Mutating a minibinder against a Micrococcaceae tail terminator

The target was a tail terminator from Micrococcaceae, or possibly one domain of it: MAEIILFQDPTQRAMAYLGNWVPFYAGPFLDVPADWAWDQLLVTVVDTGGRGERDVVLDDVRLTVEVSHPNAPRASEVARRLHGLVRAWPEHESGVIFLRTLQRPTFTPDDATRTPAYTFTVELSFRATAAEITAI

The starting minibinder was: SEEAEAEAARALSQLQKKVNDFAEALQELQEVIAAGAAGEDSPEETLKKVRHVLLKLRITARHMKFIVTDYEMEQRQ

Predicted structure:
């Protein structure tokens, strides 16, 4: 009978979507394989905030994606492709609205490791789903 | 404004989540070193585990930086 409005975790959602397109994706969480090395591609995503919930069913989220690789041109290429995939996300999944790019892929090397990295930041709106209330 | 306060609170909430992740990884680092010192793991296995935990710490620290820089960008409006 009654349903709740359920907002999915934006970073888990982004990991699932981007993971469909990157064959060696190293997730946006602390799930990096124990044998991973700094000479490999790493993609992470973080929810940096945003305007939050609005209109009951929308969640406006700012996401930053980082792509690192010891070869800077390769990191740049992957970042540009992932940025394009994020812009196309609404075409592949209902309930996703692309609002704007706040920062195009930009060289942001890690000061501590000196590993080349590119980051981009986007704003998206995610539609919540209706979920059945179950007894607890 | 109410909207500006809500955006700051959301950014701080994300930052707190990453601080908690960092603290958990730091505790893991201490445990890995202790296990190595106790002879539970070889020096090579200990170093491999240390490298993995350092990656977790690096990722969480970078994410905290991105949360802060995004908030700072908003403040320039």
């Amino acid at each position: 009978m009654a349903e709740i409005i359920l907002f999915q975790d934006p970073t888990q959602r982004a990991m699932a979507y981007l993971g469909n397109w990157v064959p060696f994706y190293a997730g946006p969480f602390l799930d990096v394989p124990a044998d991973w090395a700094w000479d490999q591609l790493l993609v992470t995503v973080v929810d940096t905030g945003g305007r939050g919930e609005r209109d009951v069913v929308l969640d406006d989220v700012r996401l930053t994606v980082e792509v690192s690789h010891p070869n800077a041109p390769r990191a740049s290429e992957v970042a540009r492709r992932l940025h394009g995939l994020v812009r196309a996300w609404p075409e592949h999944e209902s309930g996703v609205i692309f609002l704007r790019t706040l920062q195009r892929p930009t060289f942001t090397p890690d000061d501590a490791t000196r590993t080349p990295a590119y980051t981009f930041t986007v704003e998206l709106s995610f539609r919540a789903t209706a979920a059945e209330i179950t007894a607890i | 404004s109410e909207e500006a306060e809500a955006e700051a609170a959301r950014a701080l909430s994300q930052l707190q989540k990453k601080v908690n992740d960092f603290a958990e990884a730091l505790q893991e680092l201490q445990e890995v070193i202790a296990a190595g010192a106790a002879g539970e793991d070889s020096p090579e296995e200990t170093l491999k585990k240390v490298r993995h935990v350092l990656l977790k710490l690096r990722i969480t620290a970078r994410h905290m930086k991105f949360i802060v820089t995004d908030y700072e960008m908003e403040q320039r409006q």

All structures and binding outcomes described here were computed, not measured.

The first candidate carried E7→D in binder helix 1, where the glutamate had rested against target R51. The mutation was predicted to make the binder no more or less sticky, so the starting design remained the template, the best design so far and the basis for the next candidate. D7 lay against target G50 and formed a salt bridge with target R62, while binder E74 lost its own bridge to that arginine. One charge pair may simply have replaced another.

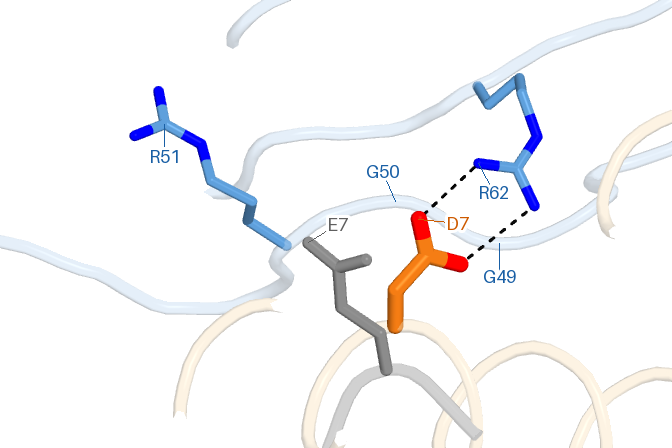
E7→D, with the old side chain in gray, the new one in orange, and target G49, G50, R51 and R62 in blue. Only one of the repeated predictions is pictured each time, with dashes for its possible hydrogen bonds; the description keeps to bonds found in a majority of the models.

In helix 2, T60→I replaced a threonine that only grazed target L30. Predicted binding moved neither up nor down, and the mutation was not kept. The isoleucine found no lasting partner, so its extra hydrophobic surface probably went unused.

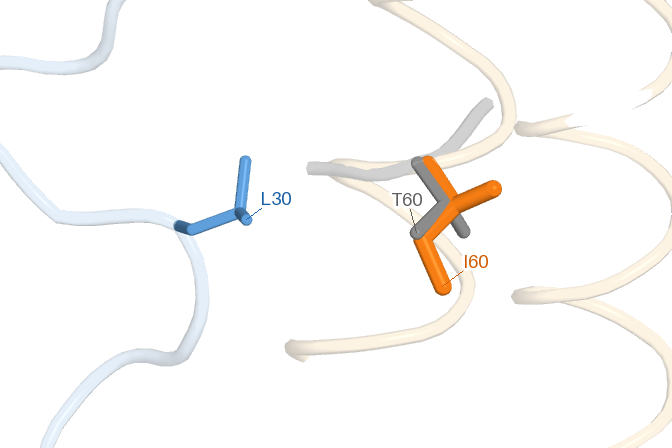
T60→I beside target L30.

Q14→F changed a helix 1 glutamine that sat against target D47. The modelled interface was far worse than the template's, and the candidate was dropped. F14 touched target D47 and G49, but binder E7 and R10 lost their contacts with target R51 and G52, and binder D70 lost a hydrogen bond to target T64. A bulky, nonpolar ring beside an aspartate may have unsettled the surrounding fit.

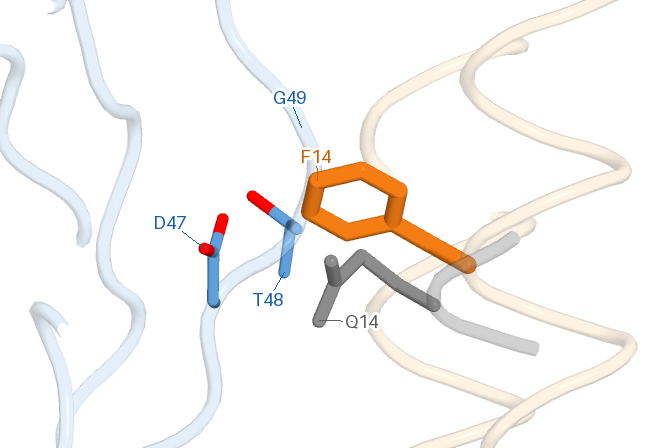
Q14→F with target D47, T48 and G49.

The next candidate combined E7→K in helix 1 with R62→N in helix 2. Binder E7 had touched target R51, while binder R62 had formed a salt bridge with target E66, leaned on D110 and hydrogen-bonded to the T108 backbone. The pair was predicted to destabilize the complex and was discarded. K7 only brushed target G50 and R51, and N62 made just a hydrogen bond to target D110. Removing a positive charge from an acidic patch could have hurt, as could adding one near target arginines, and the two effects could not be separated.

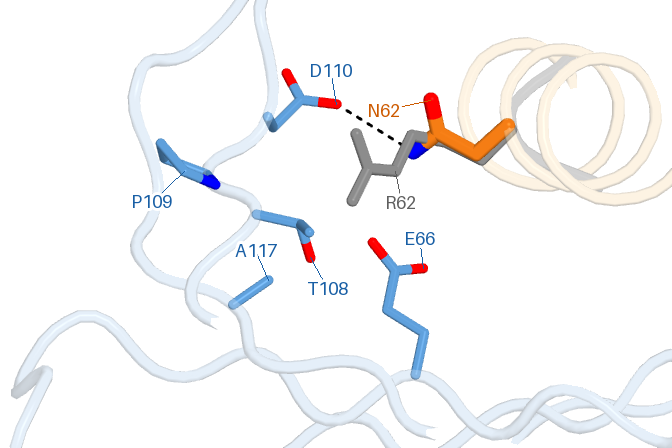
Binder R62→N with target E66, T108, P109, D110 and A117.

E74→A, near the end of helix 2, removed a glutamate that had formed a salt bridge with target R62. This candidate was predicted to outperform the template and took its place. A74 made only slight contact with target R62 and L102, while binder E7 left target R51 to pair with target R62. The two glutamates may have been competing for one arginine, with position 7 the better placed partner.

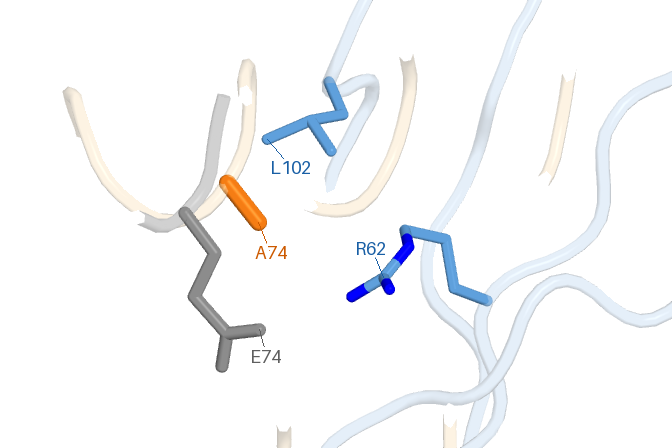
E74→A with target R62 and L102.

On this template, D21→L in helix 1 was paired with R58→L in helix 2. D21 had skimmed target P28 and F29, and R58 had touched target T113 and formed a salt bridge with D110. The binder was predicted to be about as sticky as before, and neither mutation was kept. L21 grazed target L30, and L58 settled against target W38. Hydrophobic contact with the tryptophan may have offset the lost charge pair.

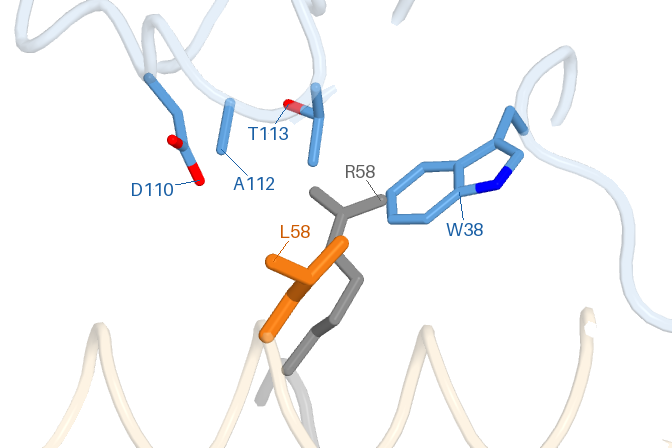
R58→L with target W38, D110, A112 and T113.

F66→I replaced a helix 2 ring that had spanned target strand residues V46, T64, E66 and T119. Computed binding showed no clear shift, so F66 stayed. The isoleucine reached only V46 and T64. Elsewhere, binder R62 gained a hydrogen bond to target T108, and binder D70 lost one to target T121. A smaller hydrophobic side chain appeared sufficient here.

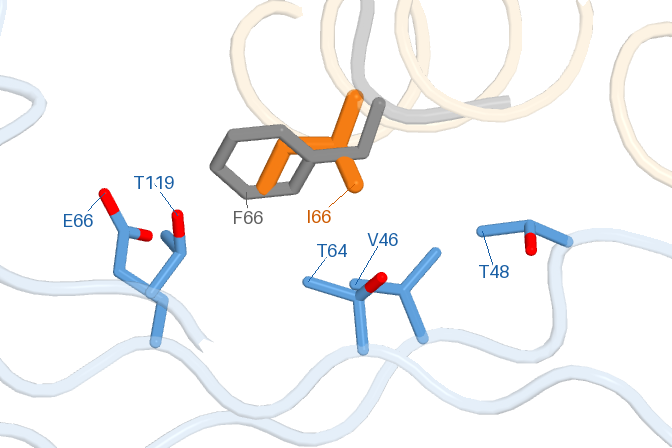
F66→I with target V46, T48, T64, E66 and T119.

E24→M changed a helix 1 residue with no steady target contact, and R58→Q replaced the helix 2 arginine that met target D110 and T113. The predicted interface was about equal to the template's, and both were set aside. M24 still had no partner, while Q58 touched target W38 and hydrogen-bonded to D110, plausibly standing in for the salt bridge. Binder R10 also gained bonds to target D47 and G49, with no evident net benefit.

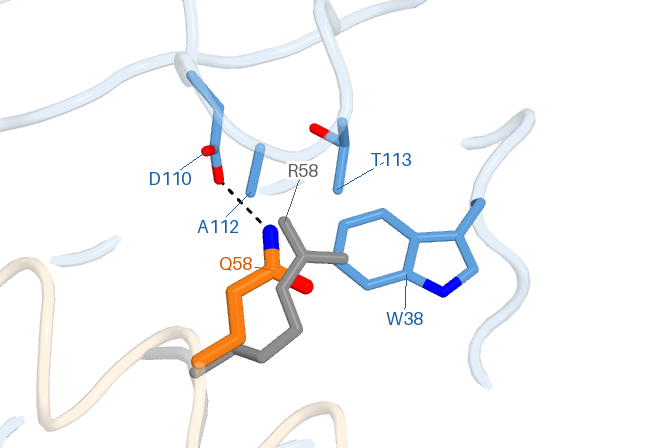
R58→Q with target W38, D110, A112 and T113.

L55→I altered a helix 2 leucine nestled against target V32 and W36. The modelled stability of the complex was essentially unchanged, and the leucine was retained. I55 held both contacts and also reached target W38, which suggested that this hydrophobic patch accepted either shape.

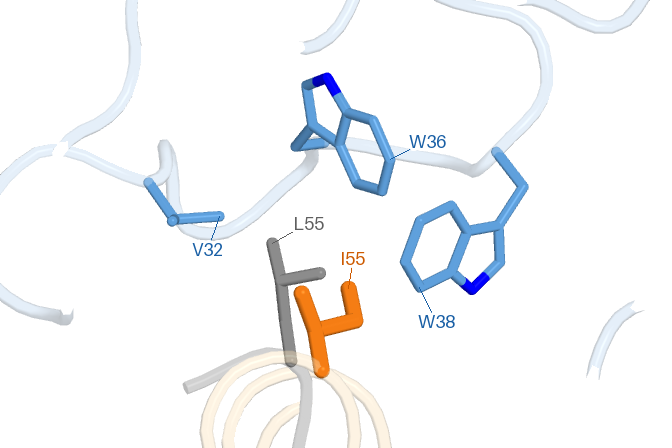
L55→I with target V32, W36 and W38.

Next came E3→Y in helix 1 with M73→G in helix 2. E3 had lacked a steady partner, whereas M73 had lain against target L102 and Q103. The candidate was expected only to match the template and was not adopted. Y3 rested on target R51, G73 made no lasting contact, and binder R10 again engaged target D47 and G49. Gains along helix 1 may have balanced losses along helix 2.

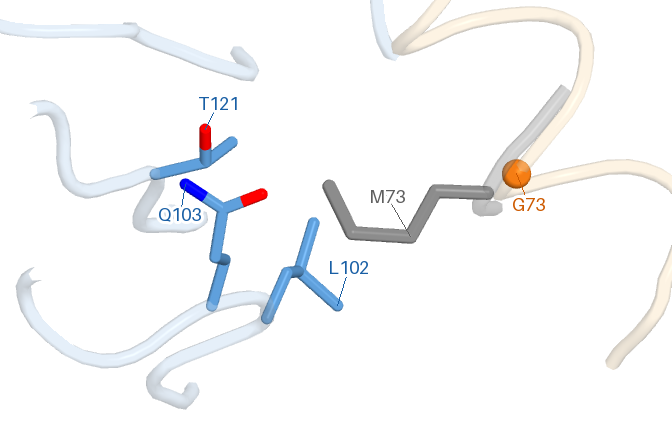
M73→G with target L102, Q103 and T121.

E7→D in helix 1 was then combined with T60→A in helix 2. In this template, E7 touched target G50 and paired with target R62, while T60 only brushed target P28. The two mutations made the binder stickier in the prediction and joined E74→A in the template. D7 kept the glutamate's contacts and added a hydrogen bond to the G50 backbone, and A60 grazed target L30. Binder E3 reached target R51, and binder R10 bonded to target D47 and the G49 backbone, although some contacts elsewhere were lost. The shorter acid may have drawn helix 1 closer to this loop. However, E7→D alone had been neutral on the starting design and T60→A was not isolated, so the credit belonged to the pair.

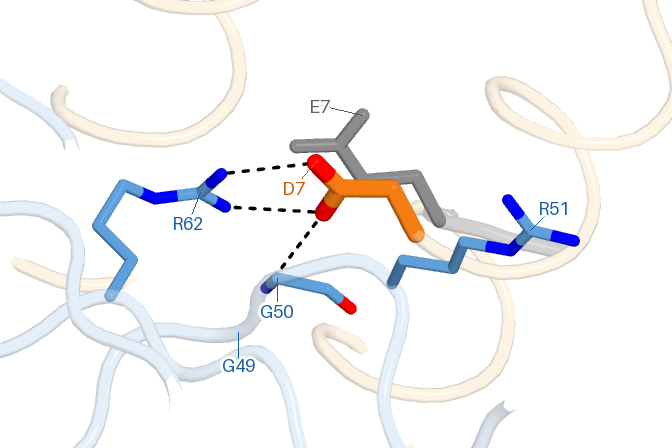
E7→D with target G49, G50, R51 and R62.

Q14→L put leucine in place of the helix 1 glutamine lying against target D47. Predicted binding went sharply downward, and Q14 stayed. L14 touched target D47 and T48, but binder E3 parted from target R51 and binder D7 from target G50. As with phenylalanine, a nonpolar side chain here seemed to disturb the hold of helix 1 on the nearby loop.

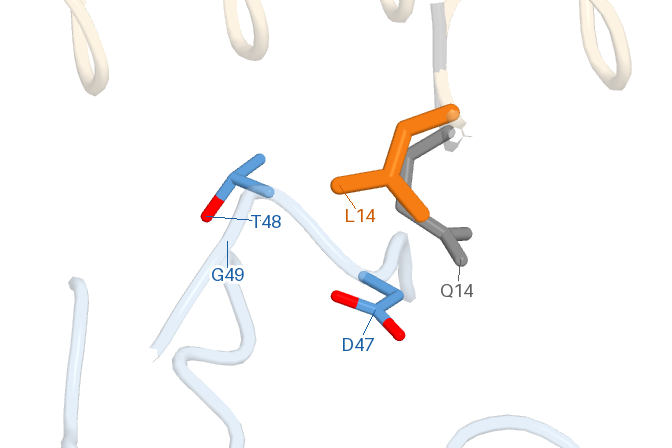
Q14→L with target D47, T48 and G49.

Another candidate paired Q14→L, beside target D47, with D70→T in helix 2, where the aspartate had hydrogen-bonded to target T48 and T64. Its computed interface was worse than the template's, and it was rejected. L14 again touched target D47 and T48, T70 leaned on target T121, and binder D7 lost its bond to the target G50 backbone and sat near the like charge of target E123. Given its effect alone, the leucine was the likelier cause.

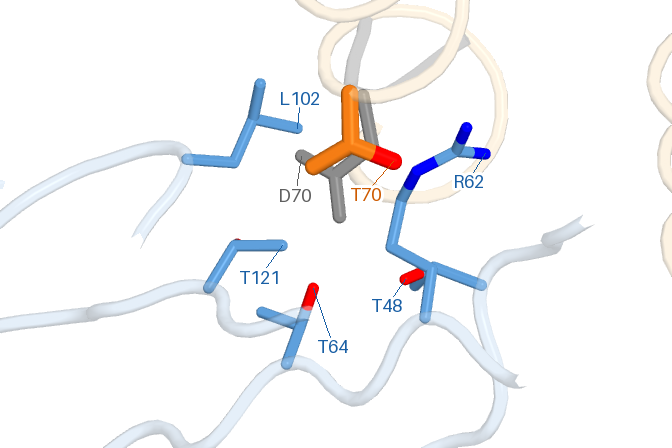
D70→T with target T48, R62, T64, L102 and T121.

D70→T was also tried alone, replacing the same partner of target T48 and T64. It left the predicted stability of the complex about the same and was not carried forward. T70 hydrogen-bonded to target R62 and touched T121, perhaps compensating for the lost bonds and for binder F66 and I67 slipping off target V46. This further implicated Q14→L in the previous result.

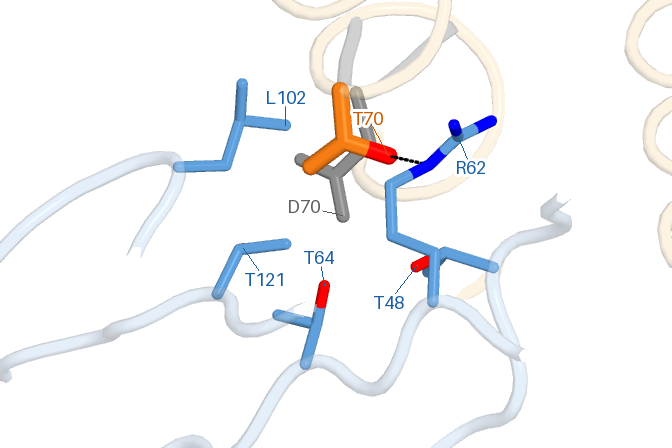
D70→T on its own, with target T48, R62, T64, L102 and T121.

K17→Q removed a charge from a helix 1 position with no consistent target contact. The candidate was predicted to equal the template, which stayed in place. Q17 likewise found no partner. Binder A25, K56 and I59 all gained contact with target F29, and the contacts did not explain why this brought no benefit.

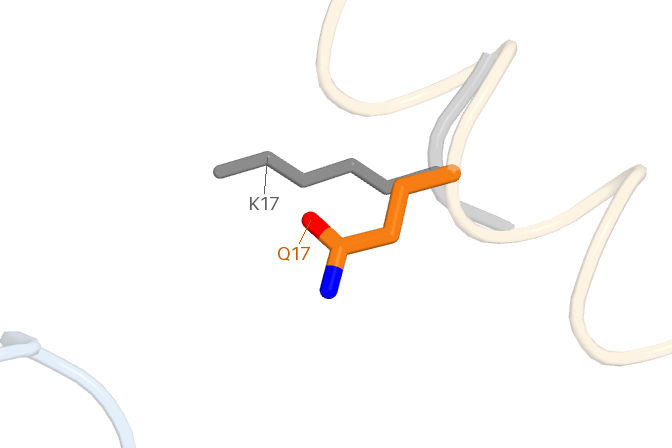
K17→Q, with no target residue close enough to be drawn.

R58→Q, now by itself, replaced the helix 2 arginine that lay against target W38 and formed a salt bridge with D110. The modelled binder was neither more nor less sticky, and R58 remained. Q58 only skimmed target W38 and T113, so the salt bridge probably contributed little overall.

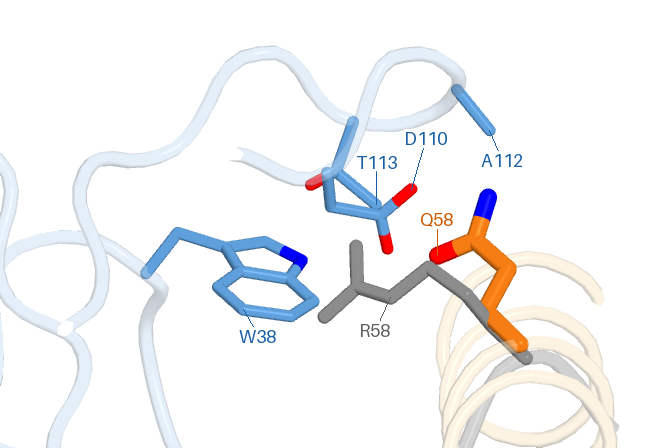
R58→Q on its own, with target W38, D110, A112 and T113.

E3→D and Q14→L were made together in helix 1, where E3 had formed a salt bridge with target R51 and Q14 had touched target D47. Predicted binding fell steeply, and both were dropped. D3 had no steady contact, L14 met target D47 and T48, and binder D7 lost its hold on target G50 and R62. The leucine could have accounted for this, leaving the effect of the shorter acid uncertain.

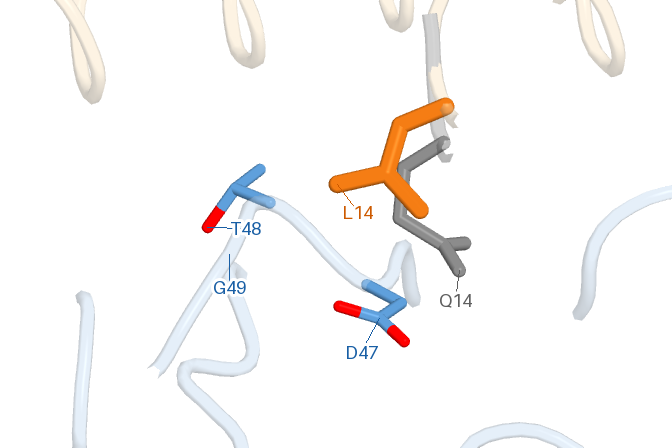
Q14→L in the candidate with E3→D, shown with target D47, T48 and G49.

Q14→L in helix 1 was also combined with R58→L in helix 2, changing the glutamine at target D47 and the arginine at target W38 and D110. The predicted interface was much worse than the template's, and neither was kept. L14 touched target D47 and T48, L58 retained only W38, and binder E3 and D7 came away from target R51 and G50. The resemblance to Q14→L alone again pointed to position 14.

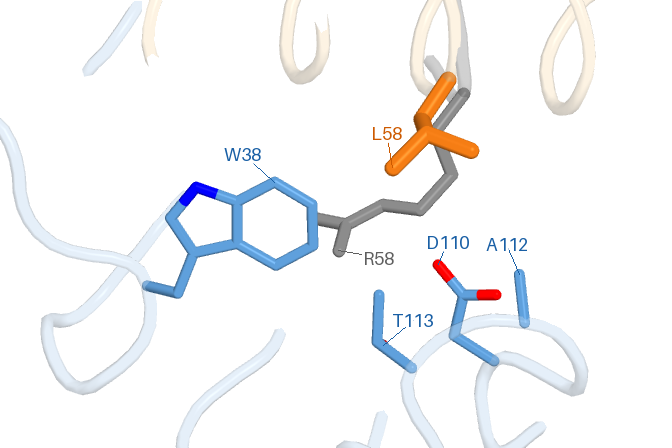
R58→L in the candidate with Q14→L, shown with target W38, D110, A112 and T113.

The best design overall carried E7→D, T60→A and E74→A, and had a confidently modelled interface. It was predicted to bind far better than the start, and its sequence was: SEEAEADAARALSQLQKKVNDFAEALQELQEVIAAGAAGEDSPEETLKKVRHVLLKLRIAARHMKFIVTDYEMAQRQ

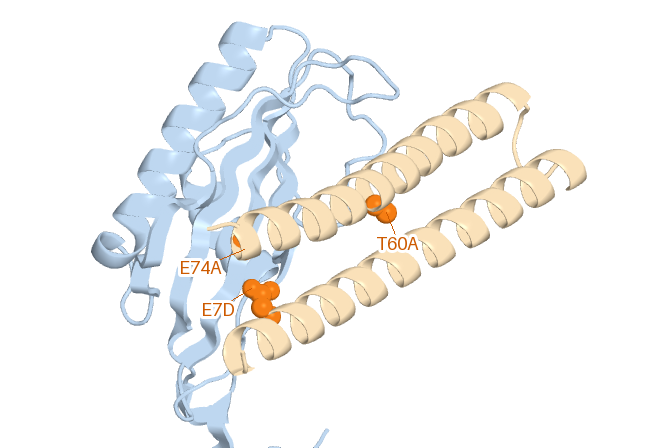
The whole final complex, with the target in pale blue, the binder in pale orange, and the side chains of D7, A60 and A74 as orange spheres.

Against this target, the predictions favored a polar, charge-matched face on binder helix 1: E3 at target R51, an aspartate at position 7 for target G50 and R62, and R10 and Q14 at target D47. On helix 2, they favored alanine over a possibly competing acid at position 74, and alanine at 60 in company with D7. Hydrophobic binder residues 55, 59, 66 and 67 covered target V32, W36, T44 and V46, with isoleucine serving about equally well at 55 and 66. Binder H52 and H63 supplied hydrogen bonds but, like R10, I59 and I67, were never varied, and binder R62 met the acidic target E66 and D110. Positions 58 and 70 tolerated the loss of their charges. The predictions argued against combining lysine at 7 with asparagine at 62, and most consistently against replacing the glutamine at 14 with a large hydrophobic side chain.